The target is the FAD assembly factor SdhE from Gammaproteobacteria, and the surface at stake is mostly helical. Its centre is oily, built from L19, V23, L24, P27 and L31, with W56 to one side. Acidic E20 and D22 sit among these residues, and a loop carrying V81, G82 and L85 closes one edge.

Target sequence: MISDVEFRRLIWHSRRGMLELDVLLGPFTQLHFKTLDDTDQAHYLRLIEGEDADIWGWLQGTLAPADADIGRIVAMINEKVGAGLVR

The binder is a 66-residue minibinder that covers this patch with two helices. In the starting model, helix 1 laid L14, Q17, L18 and K21 along the target's L19, D22 and V23. Helix 2 supplied the rest: Y42 hydrogen-bonded to the target's E20, L45 sat among E20, V23, L24 and L85, V48 met V81 and G82, and W52 covered P27 and L31.

Starting design: SEEDRAVAAEYRRLAAQLREKIMRYMREGVKSPEERRSARTYIKLLYVLARWFREFLRQVAREAAQ

Modelled complex:
Amino acid sequence: MISDVEFRRLIWHSRRGMLELDVLLGPFTQLHFKTLDDTDQAHYLRLIEGEDADIWGWLQGTLAPADADIGRIVAMINEKVGAGLVR
Amino acid sequence: SEEDRAVAAEYRRLAAQLREKIMRYMREGVKSPEERRSARTYIKLLYVLARWFREFLRQVAREAAQ
């Protein structure tokens, strides 16, 4: 389970400076990250370490996710925050 | 609460940026297929953000009623 310090750091890290990502990652981190089990939390942390262009490509559906676990997290973000942006 | 105010501030910041991008396209016109897709994306993102914020406000109202 993530500590309060780690969670605040994650919120900061989810602010990418890219408008498209801030709209999707910010709300997901704030509202949904803590509801994930430990495994999915780890996958989200890996996703956040990715390059902005890669993350955006995954969320848009124009780039195949790096692996199936990242793909599951991308699907969750689109389901819980996105409104059919690419699907 | 202080967390609630922070969430509202983030919404306002992101919404302002999205509206500014959309208004720029409206003023200057869309000049390419790429710009048209970008404008549609920003409009969709504004809808996403508005839906998220409406849900947030409902949660705040429920908590205030307790």
């Amino acid at each position: 389970m993530i500590s309060d310090v780690e969670f605040r750091r994650l919120i900061w890290h989810s602010r990418r400076g890219m408008l498209e990502l801030d709209v999707l990652l910010g709300p997901f981190t704030q509202l949904h990250f803590k509801t994930l089990d430990d495994t999915d939390q780890a996958h989200y942390l890996r996703l956040i370490e990715g390059e902005d262009a890669d993350i955006w490509g995954w969320l848009q559906g124009t780039l195949a996710p790096a692996d199936a676990d990242i793909g599951r997290i991308v699907a969750m973000i689109n389901e819980k925050v996105g409104a059919g942006l690419v699907r | 609460s202080e967390e609630d105010r922070a969430v509202a501030a983030e919404y306002r910041r992101l919404a302002a940026q999205l509206r500014e991008k959309i208004m720029r396209y409206m003023r200057e016109g869309v000049k390419s297929p790429e710009e048209r897709r970008s404008a549609r994306t920003y409009i969709k993102l504004l809808y996403v953000l508005a839906r998220w914020f409406r849900e947030f406000l409902r949660q705040v109202a429920r908590e205030a009623a307790q």

The verdicts of better and worse come from scoring the interfaces of predicted structures; nothing here was measured. Each edit was made on the best design so far, the incumbent.

Step 1: L14T/T41E/W52F

Three binder residues changed together. L14, on helix 1, had rested on the target's D22 and V23. On helix 2, T41 had touched W56, and W52 had covered P27 and L31.

The triple edit ranked worse in the prediction, and the starting design remained the incumbent. None of the three new side chains was placed reliably, so there are no new contacts to read. L14T and T41E both brought polarity to places facing oily residues, which may have hurt, but the edits cannot be separated.

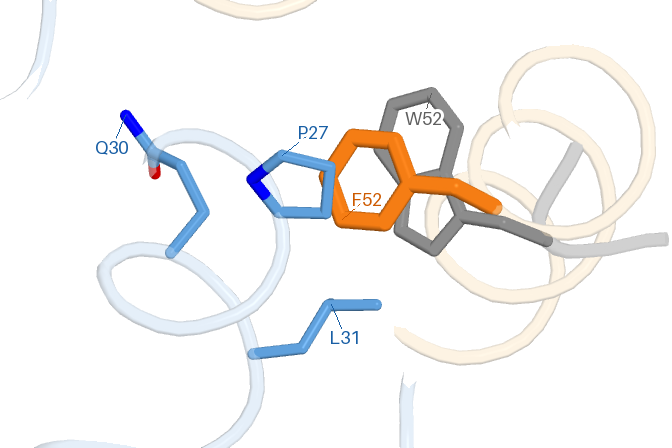
Close-up of W52F near the target's P27, Q30 and L31, with the old side chain in gray, the new one in orange and the target's residues in blue. The close-ups each come from a single predicted structure, whose polar contacts are dashed; the text goes by what most predictions agree on, which may be fewer bonds.

Step 2: Q17W

Q17 sits on helix 1, where it lay against the target's L19. The edit swapped a mid-sized polar side chain for the largest aromatic one.

It came out behind in the prediction, and the incumbent stayed. The model gave no dependable position for W17. A likely reason is size: the indole may have been too bulky for the space beside L19.

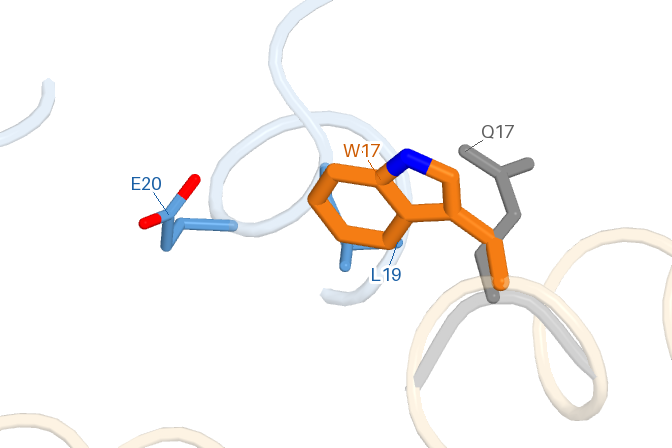
Close-up of Q17W, laid onto the earlier design's pose, near the target's L19 and E20.

Step 3: L45Y

L45, on helix 2, touched four target residues: E20, V23, L24 and L85. Tyrosine is larger, aromatic and carries a hydroxyl.

This edit also ranked worse, leaving the incumbent in place. Y45 had no trustworthy placement. The added bulk, or a polar group in largely oily surroundings, probably counted against it.

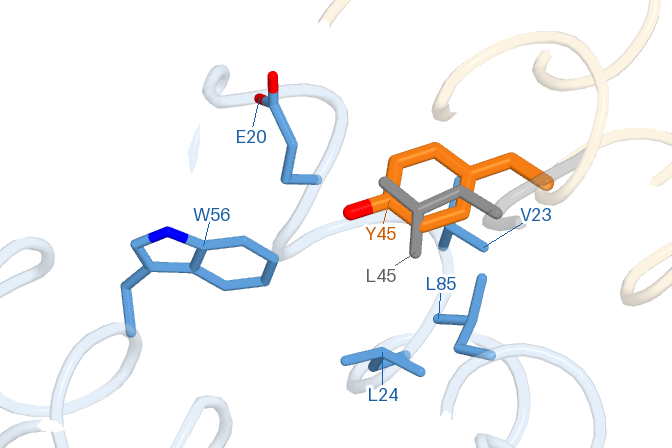
Close-up of L45Y near the target's E20, V23, L24, W56 and L85.

Step 4: E10K/R13K/L14E

All three positions are on helix 1. E10 grazed the target's R15, R13 grazed D22, and L14 packed against D22 and V23.

The prediction put the combination behind the incumbent, which was kept. No new side chain was confidently positioned. Two of the edits set like charges near each other, K10 by the target's R15 and E14 by its D22, and this repulsion is a plausible cause, though the step cannot assign blame.

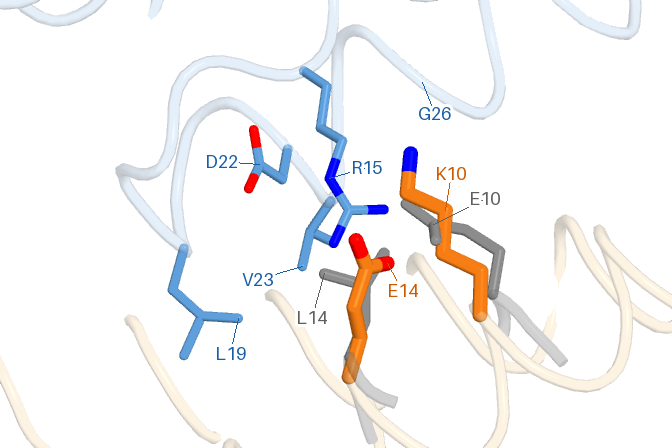
Close-up of L14E and E10K near the target's R15, L19, D22, V23 and G26.

Step 5: L45M

Position 45 came up again, its leucine still touching the target's E20, V23, L24 and L85. Methionine is similarly oily but longer and more flexible.

The result was a tie, so the edit was not carried forward. M45 kept E20 and V23 but lost L24 and L85. Elsewhere, V48 gained V23, T41 let go of W56, and the binder's E10 came close to the target's D22, an unfavourable pairing of like charges. Similar oiliness may explain why so little changed overall.

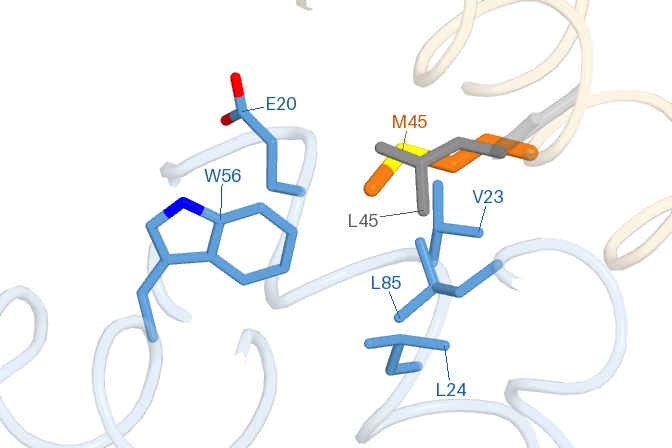
Close-up of L45M near the target's E20, V23, L24, W56 and L85.

Step 6: V48I

V48, on helix 2, faced the target's loop at V81 and G82. Isoleucine adds a single carbon.

The edit came out far ahead in the prediction and became the incumbent. I48 held V81, gave up G82 and reached L24. Around it, Y11 now packed on P27, and the side chain of R51 hydrogen-bonded to the backbone of K80 and V81, while L45 lost L85. The extra oily surface probably helped, but the gains elsewhere mean it need not be the whole story.

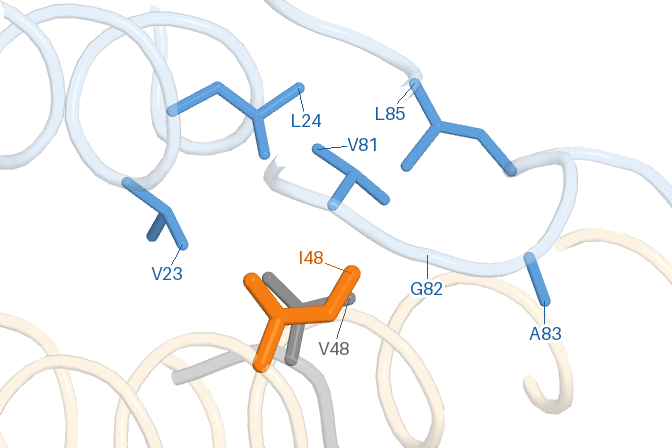
Close-up of V48I near the target's V23, L24, V81, G82, A83 and L85.

Step 7: L45K

In the new incumbent, L45 touched the target's E20, V23 and L24. Lysine offered a positive charge that might meet E20, at the price of the oily side chain.

It ranked far worse, and the incumbent held. K45 could not be placed with confidence. The likeliest reading is that a charge suits V23 and L24 poorly, and that nearby E20 did not make up for it.

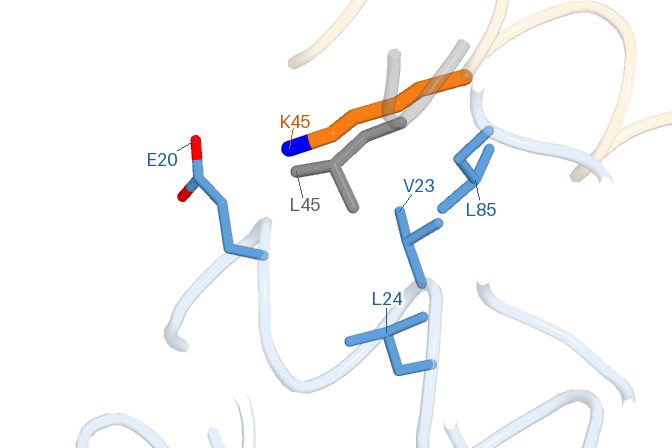
Close-up of L45K near the target's E20, V23, L24 and L85.

Step 8: K44V

K44 lies on helix 2 near the end of the target's chain, where its side chain hydrogen-bonded to the backbone of R87. Valine cannot make that bond with its side chain.

The two designs were level in the prediction, and the incumbent was retained. V44 only grazed A83, G84 and L85. The lost hydrogen bond seems to have mattered little, perhaps because light oily contact offset it.

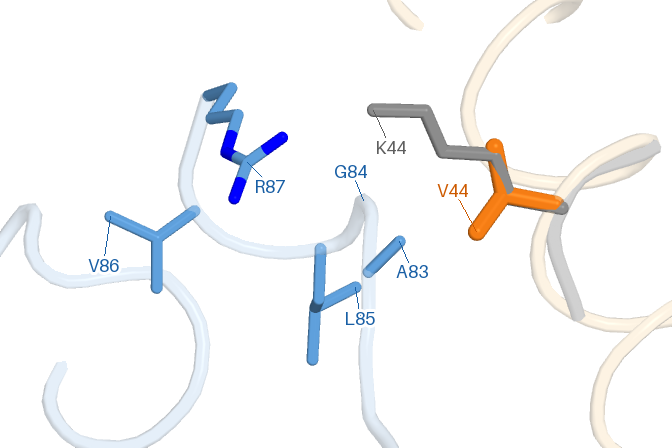
Close-up of K44V near the target's A83, G84, L85, V86 and R87.

Step 9: W52F

This edit had appeared within step 1 and was now tried alone. In the incumbent, W52 touched much of the target's oily groove: L24, P27, F28, L31, K80 and V81. Phenylalanine keeps an aromatic ring but is smaller.

It came out ahead in the prediction and was carried forward. F52 itself contacted fewer residues, just P27 and L31. Meanwhile E10 formed a salt bridge with the target's R15, and F56 packed on Q30. The smaller ring may have let the helices settle into a pose that favoured these other contacts.

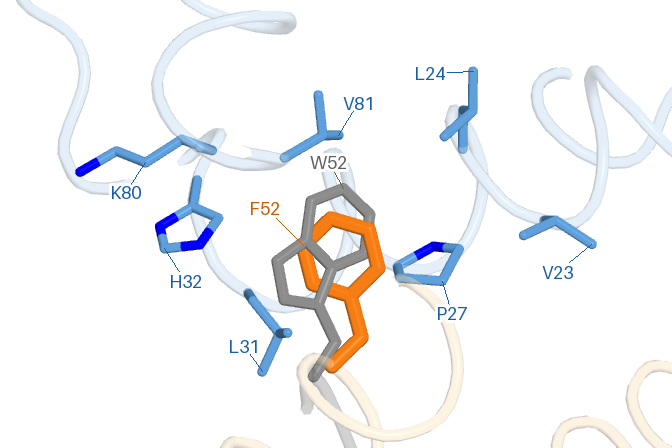
Close-up of W52F near the target's V23, L24, P27, L31, H32, K80 and V81.

Step 10: E10L

E10, on helix 1, now held its salt bridge with the target's R15. Leucine replaced the acid with an oily side chain.

The edit fell far behind in the prediction and was dropped. L10 had no reliable position. Losing the negative charge opposite R15 is the probable reason.

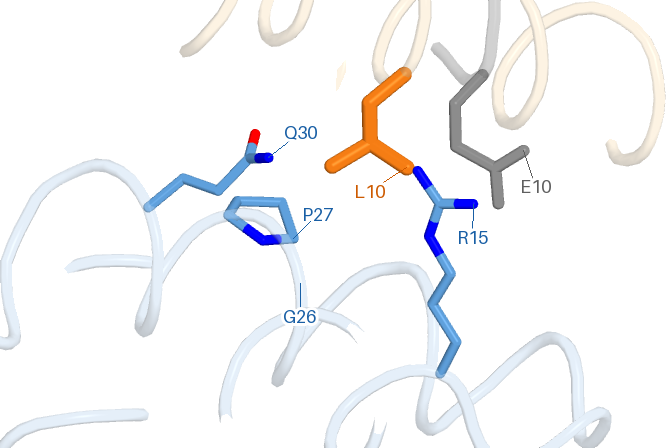
Close-up of E10L near the target's R15, G26, P27 and Q30.

Step 11: V7T/A39F/I48T

V7, on helix 1, packed on the target's Q30. A39, on helix 2, had no steady contact with the target. I48 packed on L24 and V81.

Together the edits ranked better, and the triple variant became the incumbent. T7 merely brushed Q30, F39 still made no steady contact, and T48 kept V81 but not L24. F52 picked up L24, while R51 lost its hydrogen bond to the backbone of V81. These contacts do not explain the improvement, and no single edit can be credited.

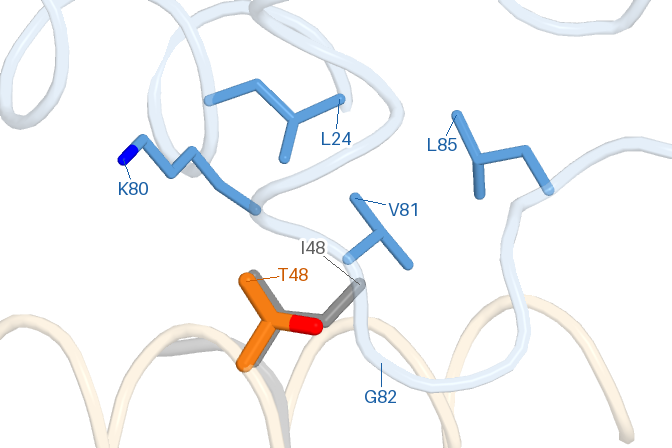
Close-up of I48T near the target's L24, K80, V81, G82 and L85.

Step 12: E10I/L14R/L18H

All three edits fell on helix 1. In this incumbent E10 only skimmed the target's R15, L14 packed on D22 and V23, and L18 lay on L19 and V23.

The combination ranked far worse, so the incumbent was unchanged. None of the new side chains was confidently placed. Two oily residues facing V23 had become polar or charged, and the acid near R15 was gone; any of these may have contributed.

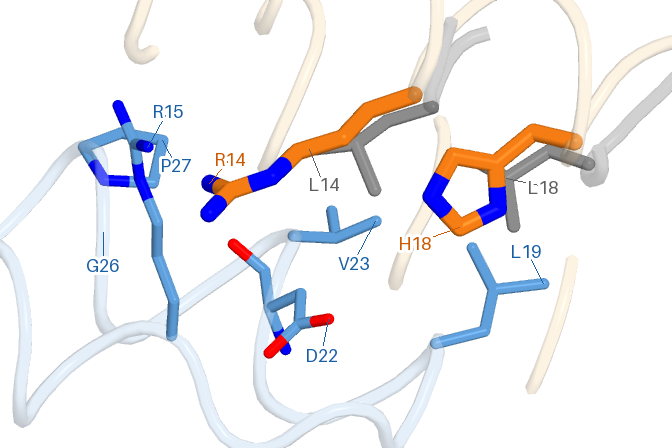
Close-up of L14R and L18H, laid onto the earlier design's pose, near the target's R15, L19, D22, V23, G26 and P27.

Step 13: F52M

F52 now touched the target's L24, P27, L31 and K80. Methionine is oily too, but flexible and not aromatic.

In the prediction it came out far behind, and F52 was kept. M52 still packed on P27 and L31, and exchanged L24 and K80 for V23 and V81. Elsewhere, E55 lost its hydrogen bond to H32. With so much oily contact preserved, the contacts account for only part of the drop; loss of the aromatic ring is a reasonable suspect.

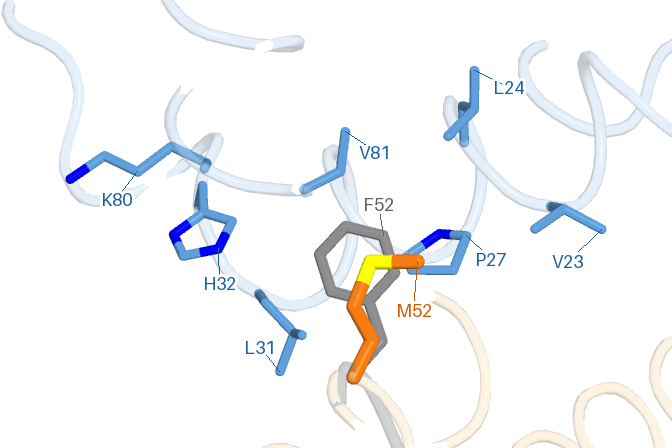
Close-up of F52M near the target's V23, L24, P27, L31, H32, K80 and V81.

Step 14: L45I

L45 again sat against the target's E20, V23 and L24. Isoleucine has the same size and oiliness, but branches closer to the backbone.

The edit ranked far worse and was not adopted. I45 kept E20 and V23 but lost L24, and F52 lost L24 as well. The different shape may fit less well, yet L45M had also given up L24 in an earlier background without falling behind, so the contacts alone do not settle it.

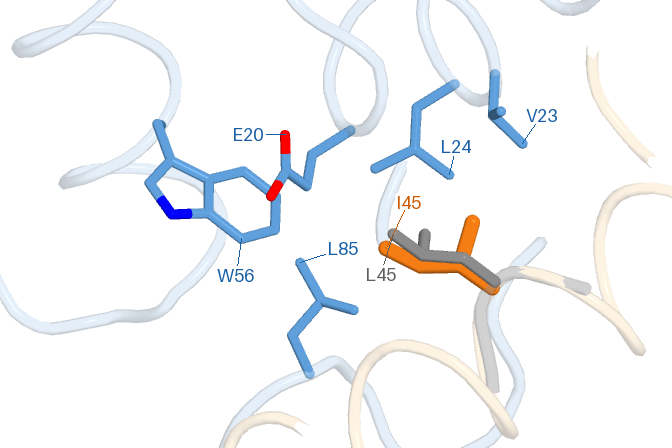
Close-up of L45I near the target's E20, V23, L24, W56 and L85.

Step 15: E3Y/Y42E/R51Q

Three polar contacts were altered at once. E3, on helix 1, made a salt bridge with the target's R8. On helix 2, Y42 packed on and hydrogen-bonded to E20, and the side chain of R51 hydrogen-bonded to the backbone of K80.

The triple edit landed far behind in the prediction, and the incumbent stood. No replacement was reliably positioned. Y42E put an acid opposite the target's acidic E20, a likely source of repulsion, but the shares of the three edits remain unknown.

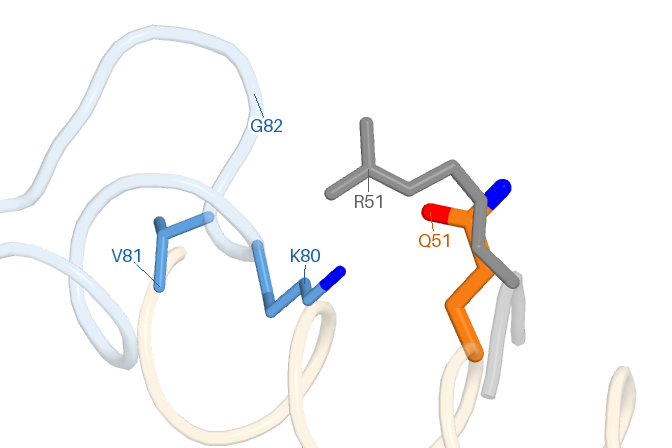
Close-up of R51Q, laid onto the earlier design's pose, near the target's K80, V81 and G82.

Step 16: L14W

L14 packed on the target's D22 and V23. Tryptophan kept the position oily while adding a large aromatic surface.

Predicted rank barely moved, and leucine was retained. W14 held D22 and V23 and added R15 and P27. The broader contact evidently brought no predicted advantage, and the contacts do not say why.

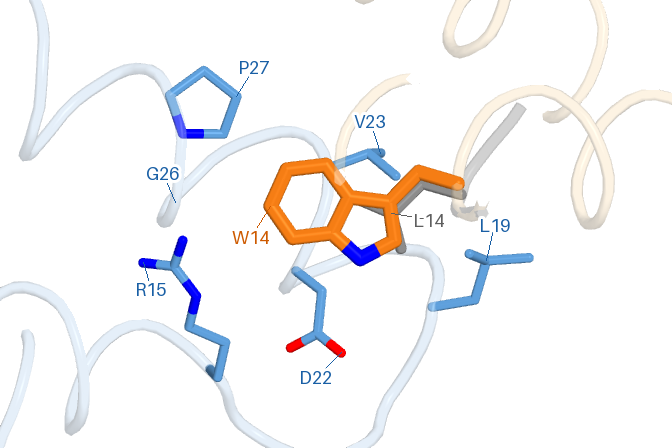
Close-up of L14W near the target's R15, L19, D22, V23, G26 and P27.

Step 17: T7L/L14I/F56A

T7 grazed the target's Q30 from helix 1, L14 packed on D22 and V23, and F56, on helix 2, packed on Q30.

The combination ranked far worse, and the incumbent was kept. None of the new side chains had a dependable position. F56A removed most of a large side chain that had covered Q30, which may have cost contact, though the other two edits could matter equally.

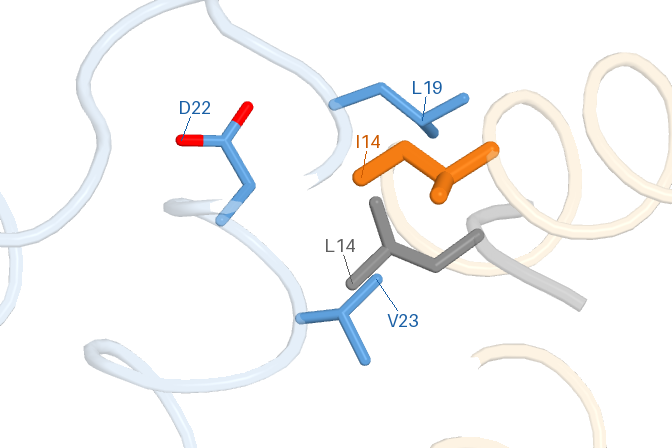
Close-up of L14I near the target's L19, D22 and V23.

The best design overall was therefore the one from step 11, which differs from the start by V7T/A39F/V48T/W52F and ranked far better than it in the prediction.

Final design: SEEDRATAAEYRRLAAQLREKIMRYMREGVKSPEERRSFRTYIKLLYTLARFFREFLRQVAREAAQ

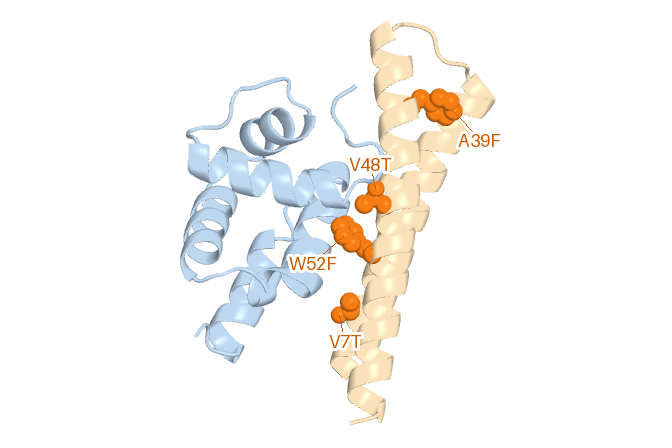
The whole final complex, with the target in pale blue, the binder in pale orange and the side chains that differ from the start as orange spheres.

What this target wants from a binder, as far as the predictions favor anything, is an oily core with well-placed charges around it. Position 45, facing the target's E20, V23 and L24, favored leucine: methionine tied in the starting background, tyrosine ranked worse, and lysine and isoleucine far worse. Position 52, over P27 and L31, favored an aromatic side chain, with phenylalanine ahead of tryptophan once I48 was present and methionine far behind. Position 14, by D22 and V23, accepted leucine or tryptophan; its polar, charged and isoleucine versions lost only in company, so the case against them is weaker.

Position 48, against V81, favored isoleucine over valine. Threonine then did well alongside two other edits, so its own merit is unproven. Position 10 favored an acid near the target's R15, since leucine alone ranked far worse. Position 17 favored glutamine over bulky tryptophan beside L19, while position 44 tolerated either lysine or valine.

Y42 by E20, R51 at the backbone of K80, E3 by R8, L18 on L19 and V23, and F56 on Q30 are sensible to keep, but they were changed only in groups. The predictions advise against a charge at position 45 and against losing the acid at position 10. Avoiding like charges beside E20, D22 or R15 is a prudent inference, not an isolated result.